# Mutating a nanobody against a MazZ domain protein

The target is the dATP/dGTP diphosphohydrolase MazZ domain-containing protein.

Target sequence: MKQEFYDLAKKIADWHTVTFKDADKAGQLLKLDEEFDEWRAETADPEKQITELADCFIVAAALWFRFEAAIGMFTCKAIVKHCADADGELYDAIQKKMTINFNRSWKKQANGSYHH

Starting nanobody, numbered sequentially along its chain: QVQLQESGGGLVQPGGSLRLSCAASGDLSDKAIVGWYRQAPGHQRELVAVKPTSSITEYTESVKGRFTISRDNARKMVYLQMNSLKPEDTAVYYCNAQEVYRRYGKAEAYDYWGQGTQVTVSS

All structures and binding effects here are computed estimates that only experiments could confirm.

## The CDR loops and the target's helices

What happens when lysine 31 goes to tryptophan in CDR1 and alanine 109 to phenylalanine in CDR3?

The mutant ranks worse than the baseline, here the starting nanobody. Lys31 forms salt bridges with the target's Asp33 and Asp37, while Ala109 rests against its Ala26. The mutant cannot be placed reliably, so lost charge and added bulk are both possible causes.

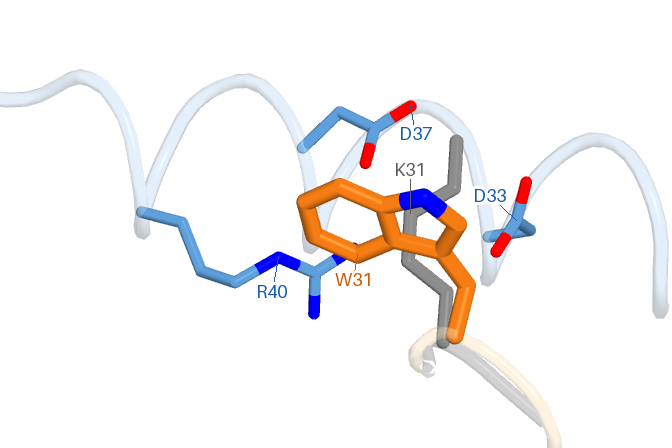
Lysine 31 to tryptophan, overlaid on the earlier pose near Asp33, Asp37 and Arg40, with the old side chain gray, the new one orange and target residues blue. Dashes in these pictures mark polar contacts in a single prediction; some don't hold up in repeat predictions, and the text doesn't count them.

How does CDR2 respond to changing isoleucine 56 to tryptophan and tyrosine 59 to arginine?

This mutant is expected to be a weaker binder. Ile56 lies against the target's Trp39 and Ala78, whereas Tyr59 only grazes the target. No dependable pose emerges, perhaps because tryptophan's double ring is too large for that spot.

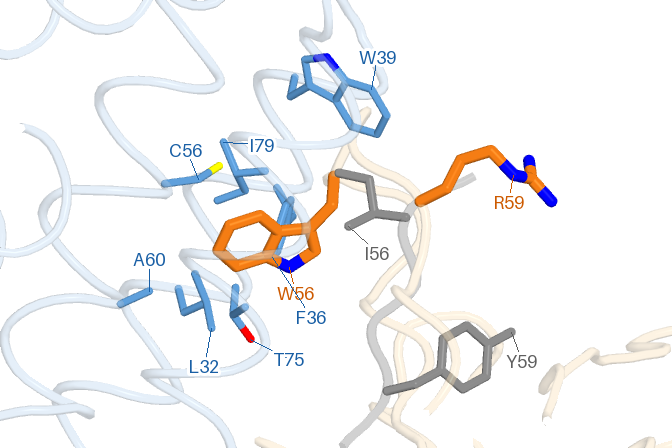
Isoleucine 56 to tryptophan and tyrosine 59 to arginine, overlaid on the earlier pose near target Phe36, Trp39 and Ile79.

What about glycine 105 to arginine with lysine 106 to leucine, in CDR3?

The pair scores below the baseline. Both original residues merely brush the target's loop around Asn111, and the mutant's position is uncertain, so the contacts offer no explanation.

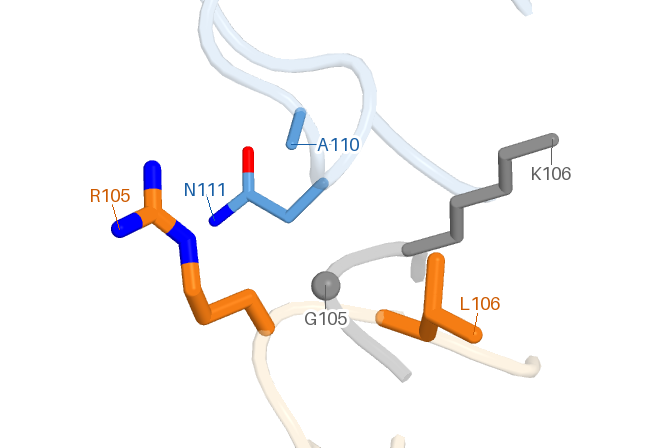
Glycine 105 to arginine and lysine 106 to leucine, beside target Ala110 and Asn111.

What follows from serine 55 to asparagine in CDR2 and alanine 107 to phenylalanine in CDR3?

Together they are predicted to destabilize the complex. Ser55 is peripheral, but Ala107 fits against the target's Ala26 and Leu30. A phenyl ring may crowd this helix face, though no trustworthy pose is available to show it.

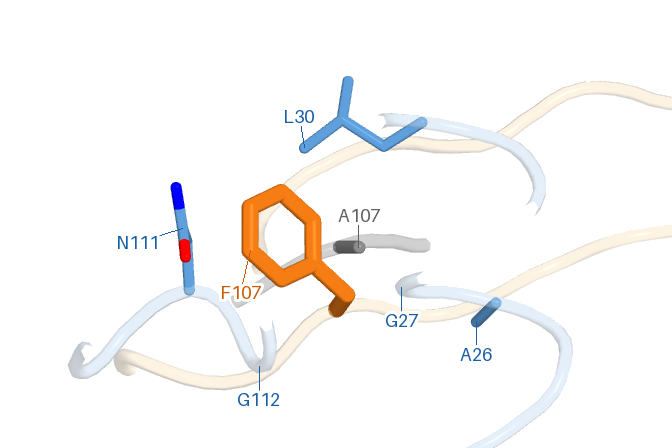
Alanine 107 to phenylalanine, near target Ala26, Gly27 and Leu30.

How do glutamine 98 to asparagine and valine 100 to leucine fare in CDR3?

They rank worse. Gln98 skims the target's Leu29 and Ile71, and Val100 contacts its Leu29 and Leu30. Although leucine keeps the nonpolar character, the mutant has no clear placement, and neither mutation can be singled out.

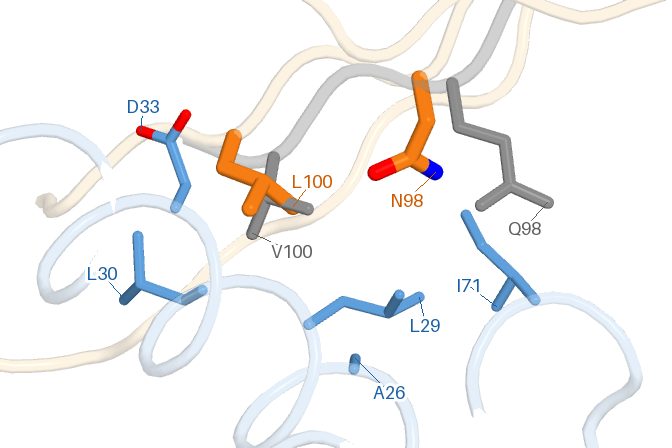
Valine 100 to leucine and glutamine 98 to asparagine, near target Leu29, Leu30, Asp33 and Ile71.

What is the effect of isoleucine 33 to glutamate in CDR1 with tyrosine 59 to tryptophan in CDR2?

Weaker binding is expected. The binder's Ile33 makes a hydrophobic contact with the target's Ile71. Glutamate would plausibly bring negative charge beside both that residue and the target's Asp33, although the mutant's pose is unresolved.

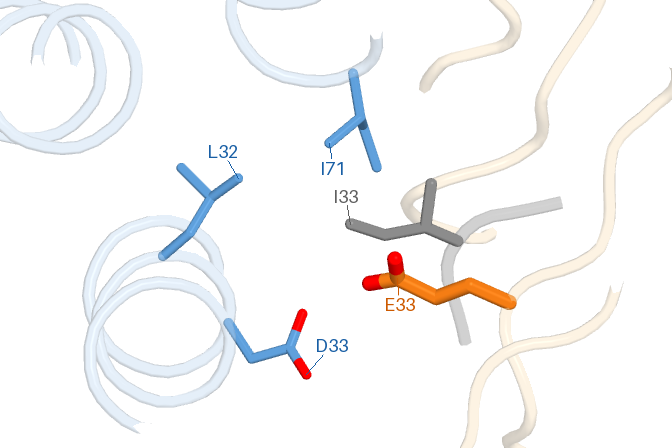
Isoleucine 33 to glutamate, near target Leu32, Asp33 and Ile71.

And isoleucine 33 to tyrosine, with proline 52 to histidine in CDR2?

This mutant ranks about level with the baseline, which stays. Tyr33 keeps the contact with the target's Ile71 and adds a hydrogen bond to its Asp33, while His52, like proline, touches target Phe36. Losses may offset the gain: the binder's Lys31, Thr53 and Ile56 part from the target's Asp33, Phe36 and Ala78, respectively.

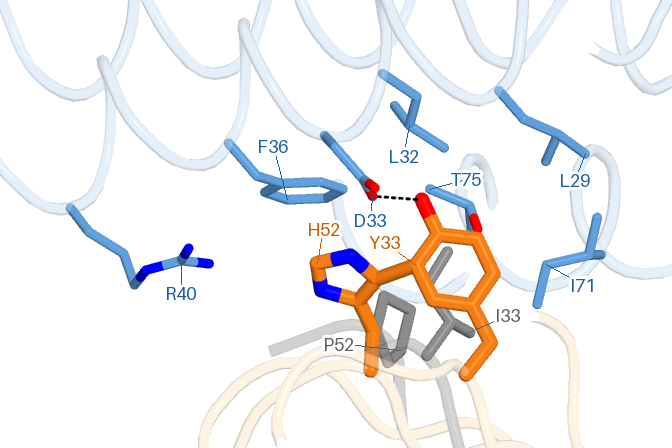
Isoleucine 33 to tyrosine and proline 52 to histidine, near target Asp33, Phe36 and Ile71.

What comes of isoleucine 56 to leucine in CDR2 and valine 100 to glutamine in CDR3?

The mutant scores far above the baseline and replaces it, carrying both mutations forward. Leu56 keeps the target's Trp39 and Ala78 and also reaches its Phe36 and His82, suggesting that branching farther from the backbone fits this patch better. Gln100 still lies along the target's Leu29 and Leu30, and its amide hydrogen-bonds to target Asp33, which loses its salt bridge to the binder's Lys31. Either mutation, or both, could account for the gain.

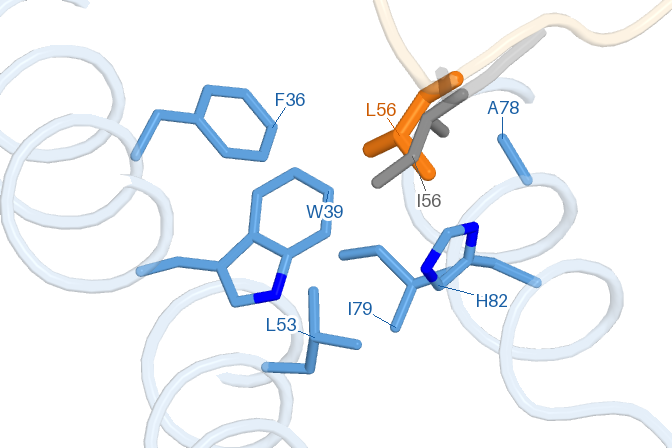
Isoleucine 56 to leucine, among target Phe36, Trp39, Ala78 and His82.

## Charged and polar positions around the interface

What does lysine 31 to tyrosine do alongside glutamate 58 to histidine in CDR2?

The combination is predicted to destabilize the complex severely. Lys31 pairs with the target's Asp37, and Glu58 pairs with its Lys81 while lying across its Phe74, Lys77 and Ala78. Removing two salt bridges at once may be why no credible pose remains.

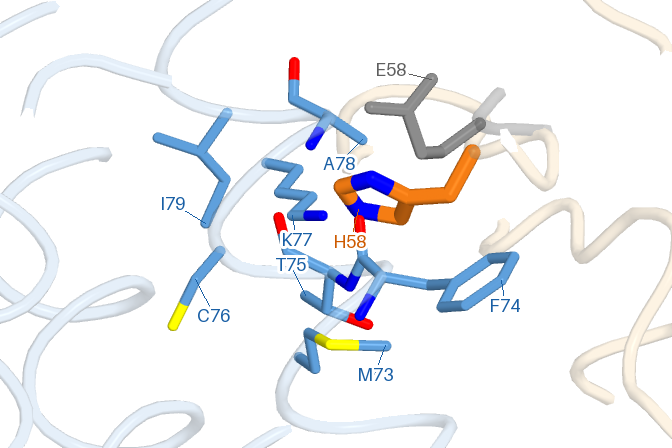
Glutamate 58 to histidine, overlaid on the earlier pose near target Phe74, Lys77 and Ala78.

How about threonine 57 to aspartate in CDR2 and glutamate 108 to alanine in CDR3?

This mutant ranks far worse. Thr57 makes a backbone hydrogen bond to the target's Lys81, but Asp57 has no stable partner, and the nanobody sits differently. Position 108 grazes the target's Ala26 either way. The contacts do not reveal what drives the shift.

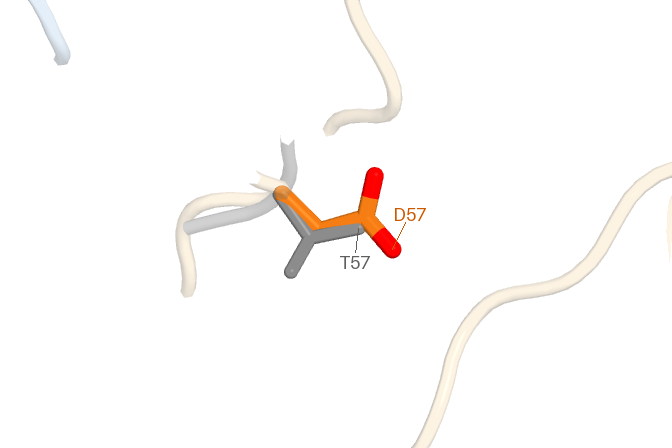
Threonine 57 to aspartate, with the old binder overlaid on the new pose and no target residue close enough to draw.

What if the mutations are threonine 57 to leucine and alanine 107 to glycine?

The result is expected to be a much weaker binder, and its pose is uncertain. Glycine removes the methyl group that meets the target's Ala26 and Leu30, and may loosen CDR3. Leucine could in principle keep the backbone bond to target Lys81, so its role is unclear.

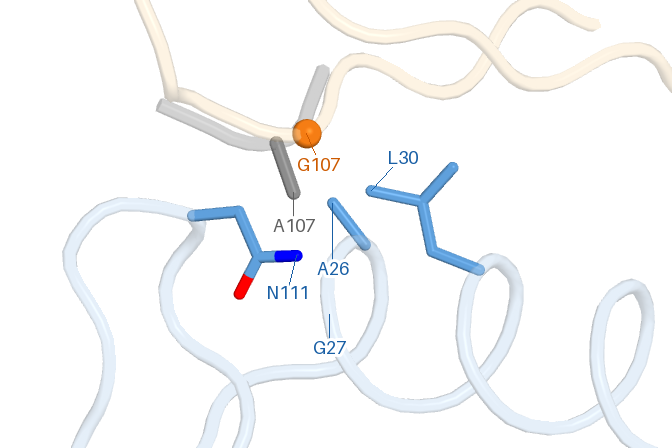
Alanine 107 to glycine, near target Ala26, Gly27 and Leu30.

Where do serine 55 to isoleucine and glutamate 108 to lysine leave the design?

It scores about the same, and neither mutation is kept. Ile55 touches the target's Trp39, as serine does in this baseline. Position 108 still only brushes target Ala26, which may be why reversing its charge is tolerated.

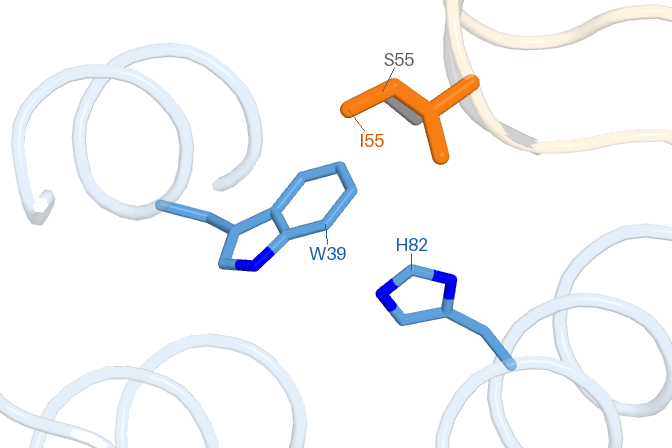
Serine 55 to isoleucine, beside target Trp39 and His82.

What is the result of glutamate 58 to valine with glutamate 108 to isoleucine?

The mutant falls far below the baseline, with no reliable placement. Valine cannot form a salt bridge with the target's Lys81, and is shorter than the glutamate that spans its Phe74, Lys77 and Ala78. Since position 108 tolerates lysine, position 58 is the likelier cause.

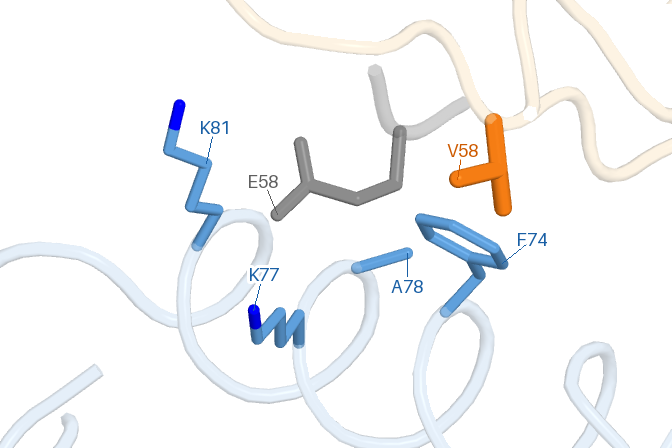
Glutamate 58 to valine, near target Phe74, Lys77, Ala78 and Lys81.

How does the complex respond to lysine 31 to isoleucine and, in CDR3, arginine 102 to tyrosine?

It is predicted to be greatly destabilized. Lys31 can no longer pair with the target's Asp37, and the arginine that rests on target Leu30 is gone. The pose is undetermined, but losing two positive charges beside an acidic helix is a plausible reason.

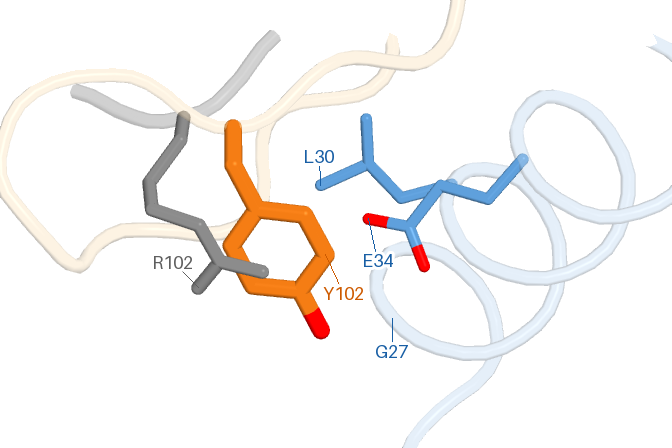
Arginine 102 to tyrosine, overlaid on the earlier pose near target Gly27, Leu30 and Glu34.

## The nonpolar faces and their edges

What do tyrosine 59 to leucine and alanine 109 to phenylalanine bring?

They rank far worse. Leu59 skims the target's Phe74 but, unlike tyrosine, not its Lys81. Phe109 keeps target Ala26 and adds Leu29, yet the binder's Ala107 loses its own contact with Ala26. The ring may wedge CDR3 away from the helix, consistent with the earlier mutant containing it.

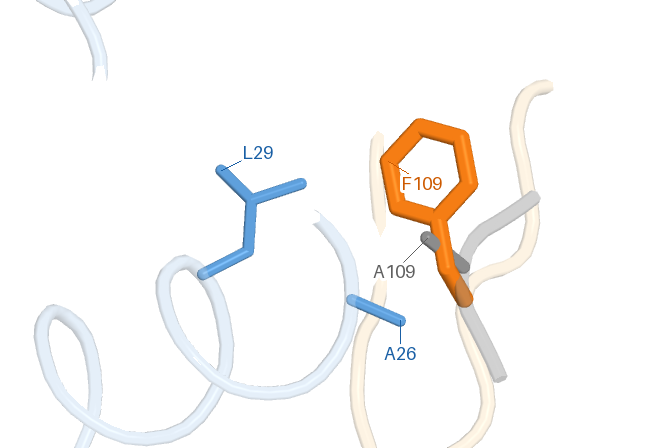
Alanine 109 to phenylalanine, beside target Ala26 and Leu29.

How do proline 52 to leucine and threonine 57 to glutamate compare with the baseline?

This mutant is expected to be a stronger binder and becomes the baseline, with both mutations retained. Pro52 touches the target's Phe36 and Thr75, and the longer leucine adds its Ile71, probably filling this nonpolar patch more fully. Glu57 preserves the backbone hydrogen bond to target Lys81, with no new salt bridge. The contacts point toward Leu52, but neither mutation is tested alone.

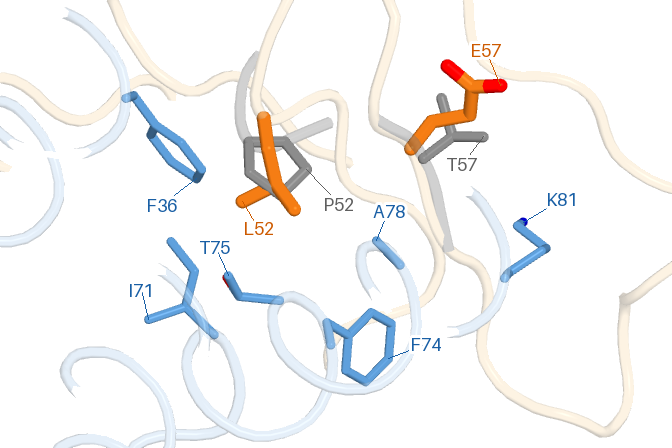
Proline 52 to leucine and threonine 57 to glutamate, near target Phe36, Ile71, Thr75 and Lys81.

What about tyrosine 59 to phenylalanine with glycine 105 to asparagine?

The ranking is essentially unchanged, and the baseline stays. Phe59 still grazes the target's Phe74, though no longer its Lys81, and Asn105, like glycine, only brushes target Asn111. Tyrosine's hydroxyl thus seems dispensable.

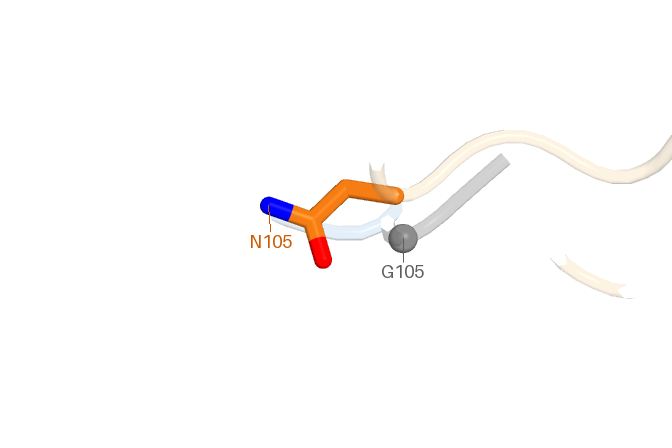
Glycine 105 to asparagine, with no target residue close enough to draw.

What happens with leucine 52 to methionine and leucine 56 to phenylalanine?

The mutant scores far below the baseline. Met52 keeps all of leucine's partners, while Phe56 trades the target's Ile79 for its Leu53. Elsewhere, the binder's Glu58 loses target Ala78, Val50 gains target Ile71, and Lys31 leans on target Asp37 instead of Arg40. The rigid ring may nudge the interface out of register, though these modest changes do not clearly explain so large a drop.

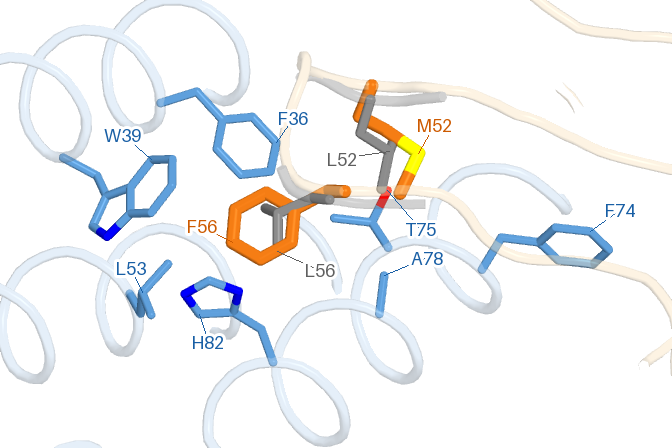
Leucine 56 to phenylalanine and leucine 52 to methionine, near target Phe36, Trp39, Leu53 and Thr75.

How does leucine 56 to tyrosine fare with arginine 102 to leucine?

Much weaker binding is predicted, and the nanobody adopts a different pose. Leu56 nestles among the target's Phe36, Trp39, Ala78, Ile79 and His82, whereas Tyr56 meets only its Phe74. Leu102 gives up arginine's contact with target Leu30 and salt bridge to Glu34, landing by Leu29 and Asp33 instead. Disrupting both anchors probably explains the move.

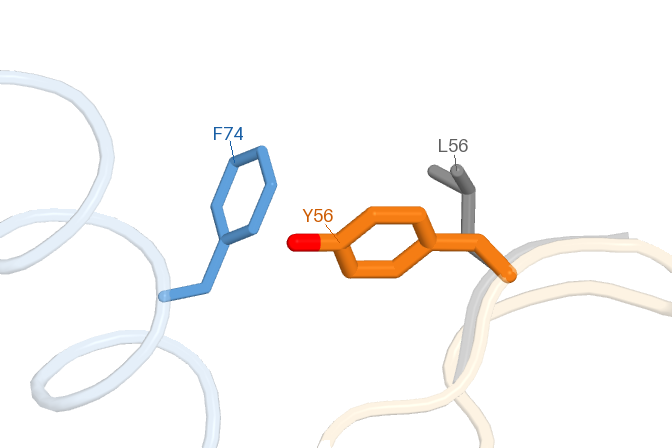
Leucine 56 to tyrosine, beside target Phe74, with the old binder overlaid on the new pose.

## The interface as a whole

The best design combines proline 52 to leucine, isoleucine 56 to leucine, threonine 57 to glutamate and valine 100 to glutamine. It ranks far better than the starting nanobody, and its interface is predicted with confidence.

Final sequence: QVQLQESGGGLVQPGGSLRLSCAASGDLSDKAIVGWYRQAPGHQRELVAVKLTSSLEEYTESVKGRFTISRDNARKMVYLQMNSLKPEDTAVYYCNAQEQYRRYGKAEAYDYWGQGTQVTVSS

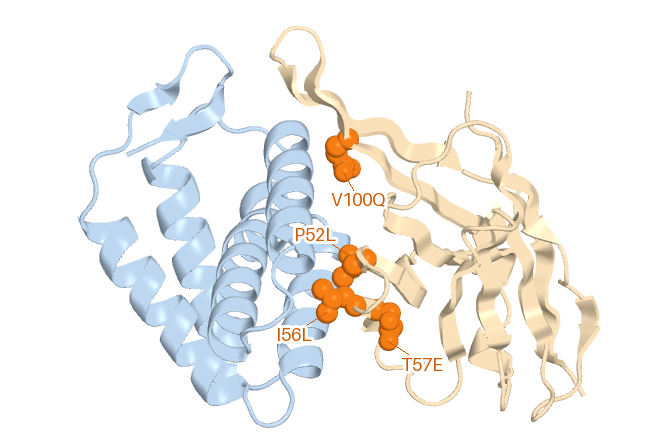
The final complex, with the target pale blue, the binder pale orange and side chains that differ from the start as orange spheres.

The predictions favor a nonpolar, aliphatic core in CDR2: Leu52 against the target's Phe36, Ile71 and Thr75, and Leu56 in the patch around its Trp39 and Ala78. The binder's Ile33, Leu47 and Val50 extend this surface over target Ile71 and Phe74.

Around the core they favor complementary charges, with Lys31 facing the target's Asp37, Arg102 its Glu34 and Glu58 its Lys81. Position 57 holds that same lysine through its backbone, with either threonine or glutamate. In CDR3 they favor glutamine at 100, along target Leu29 and Leu30, although its hydrogen bond to Asp33 is absent from the final model. Small alanines at 107 and 109 suit the surface around target Ala26.

The predictions disfavor aromatic rings at binder positions 56, 107 and 109, glycine at 107, glutamate at 33, and loss of charge at 31, 58 or 102. Because every mutant carries two mutations, these preferences are inferred from pairs.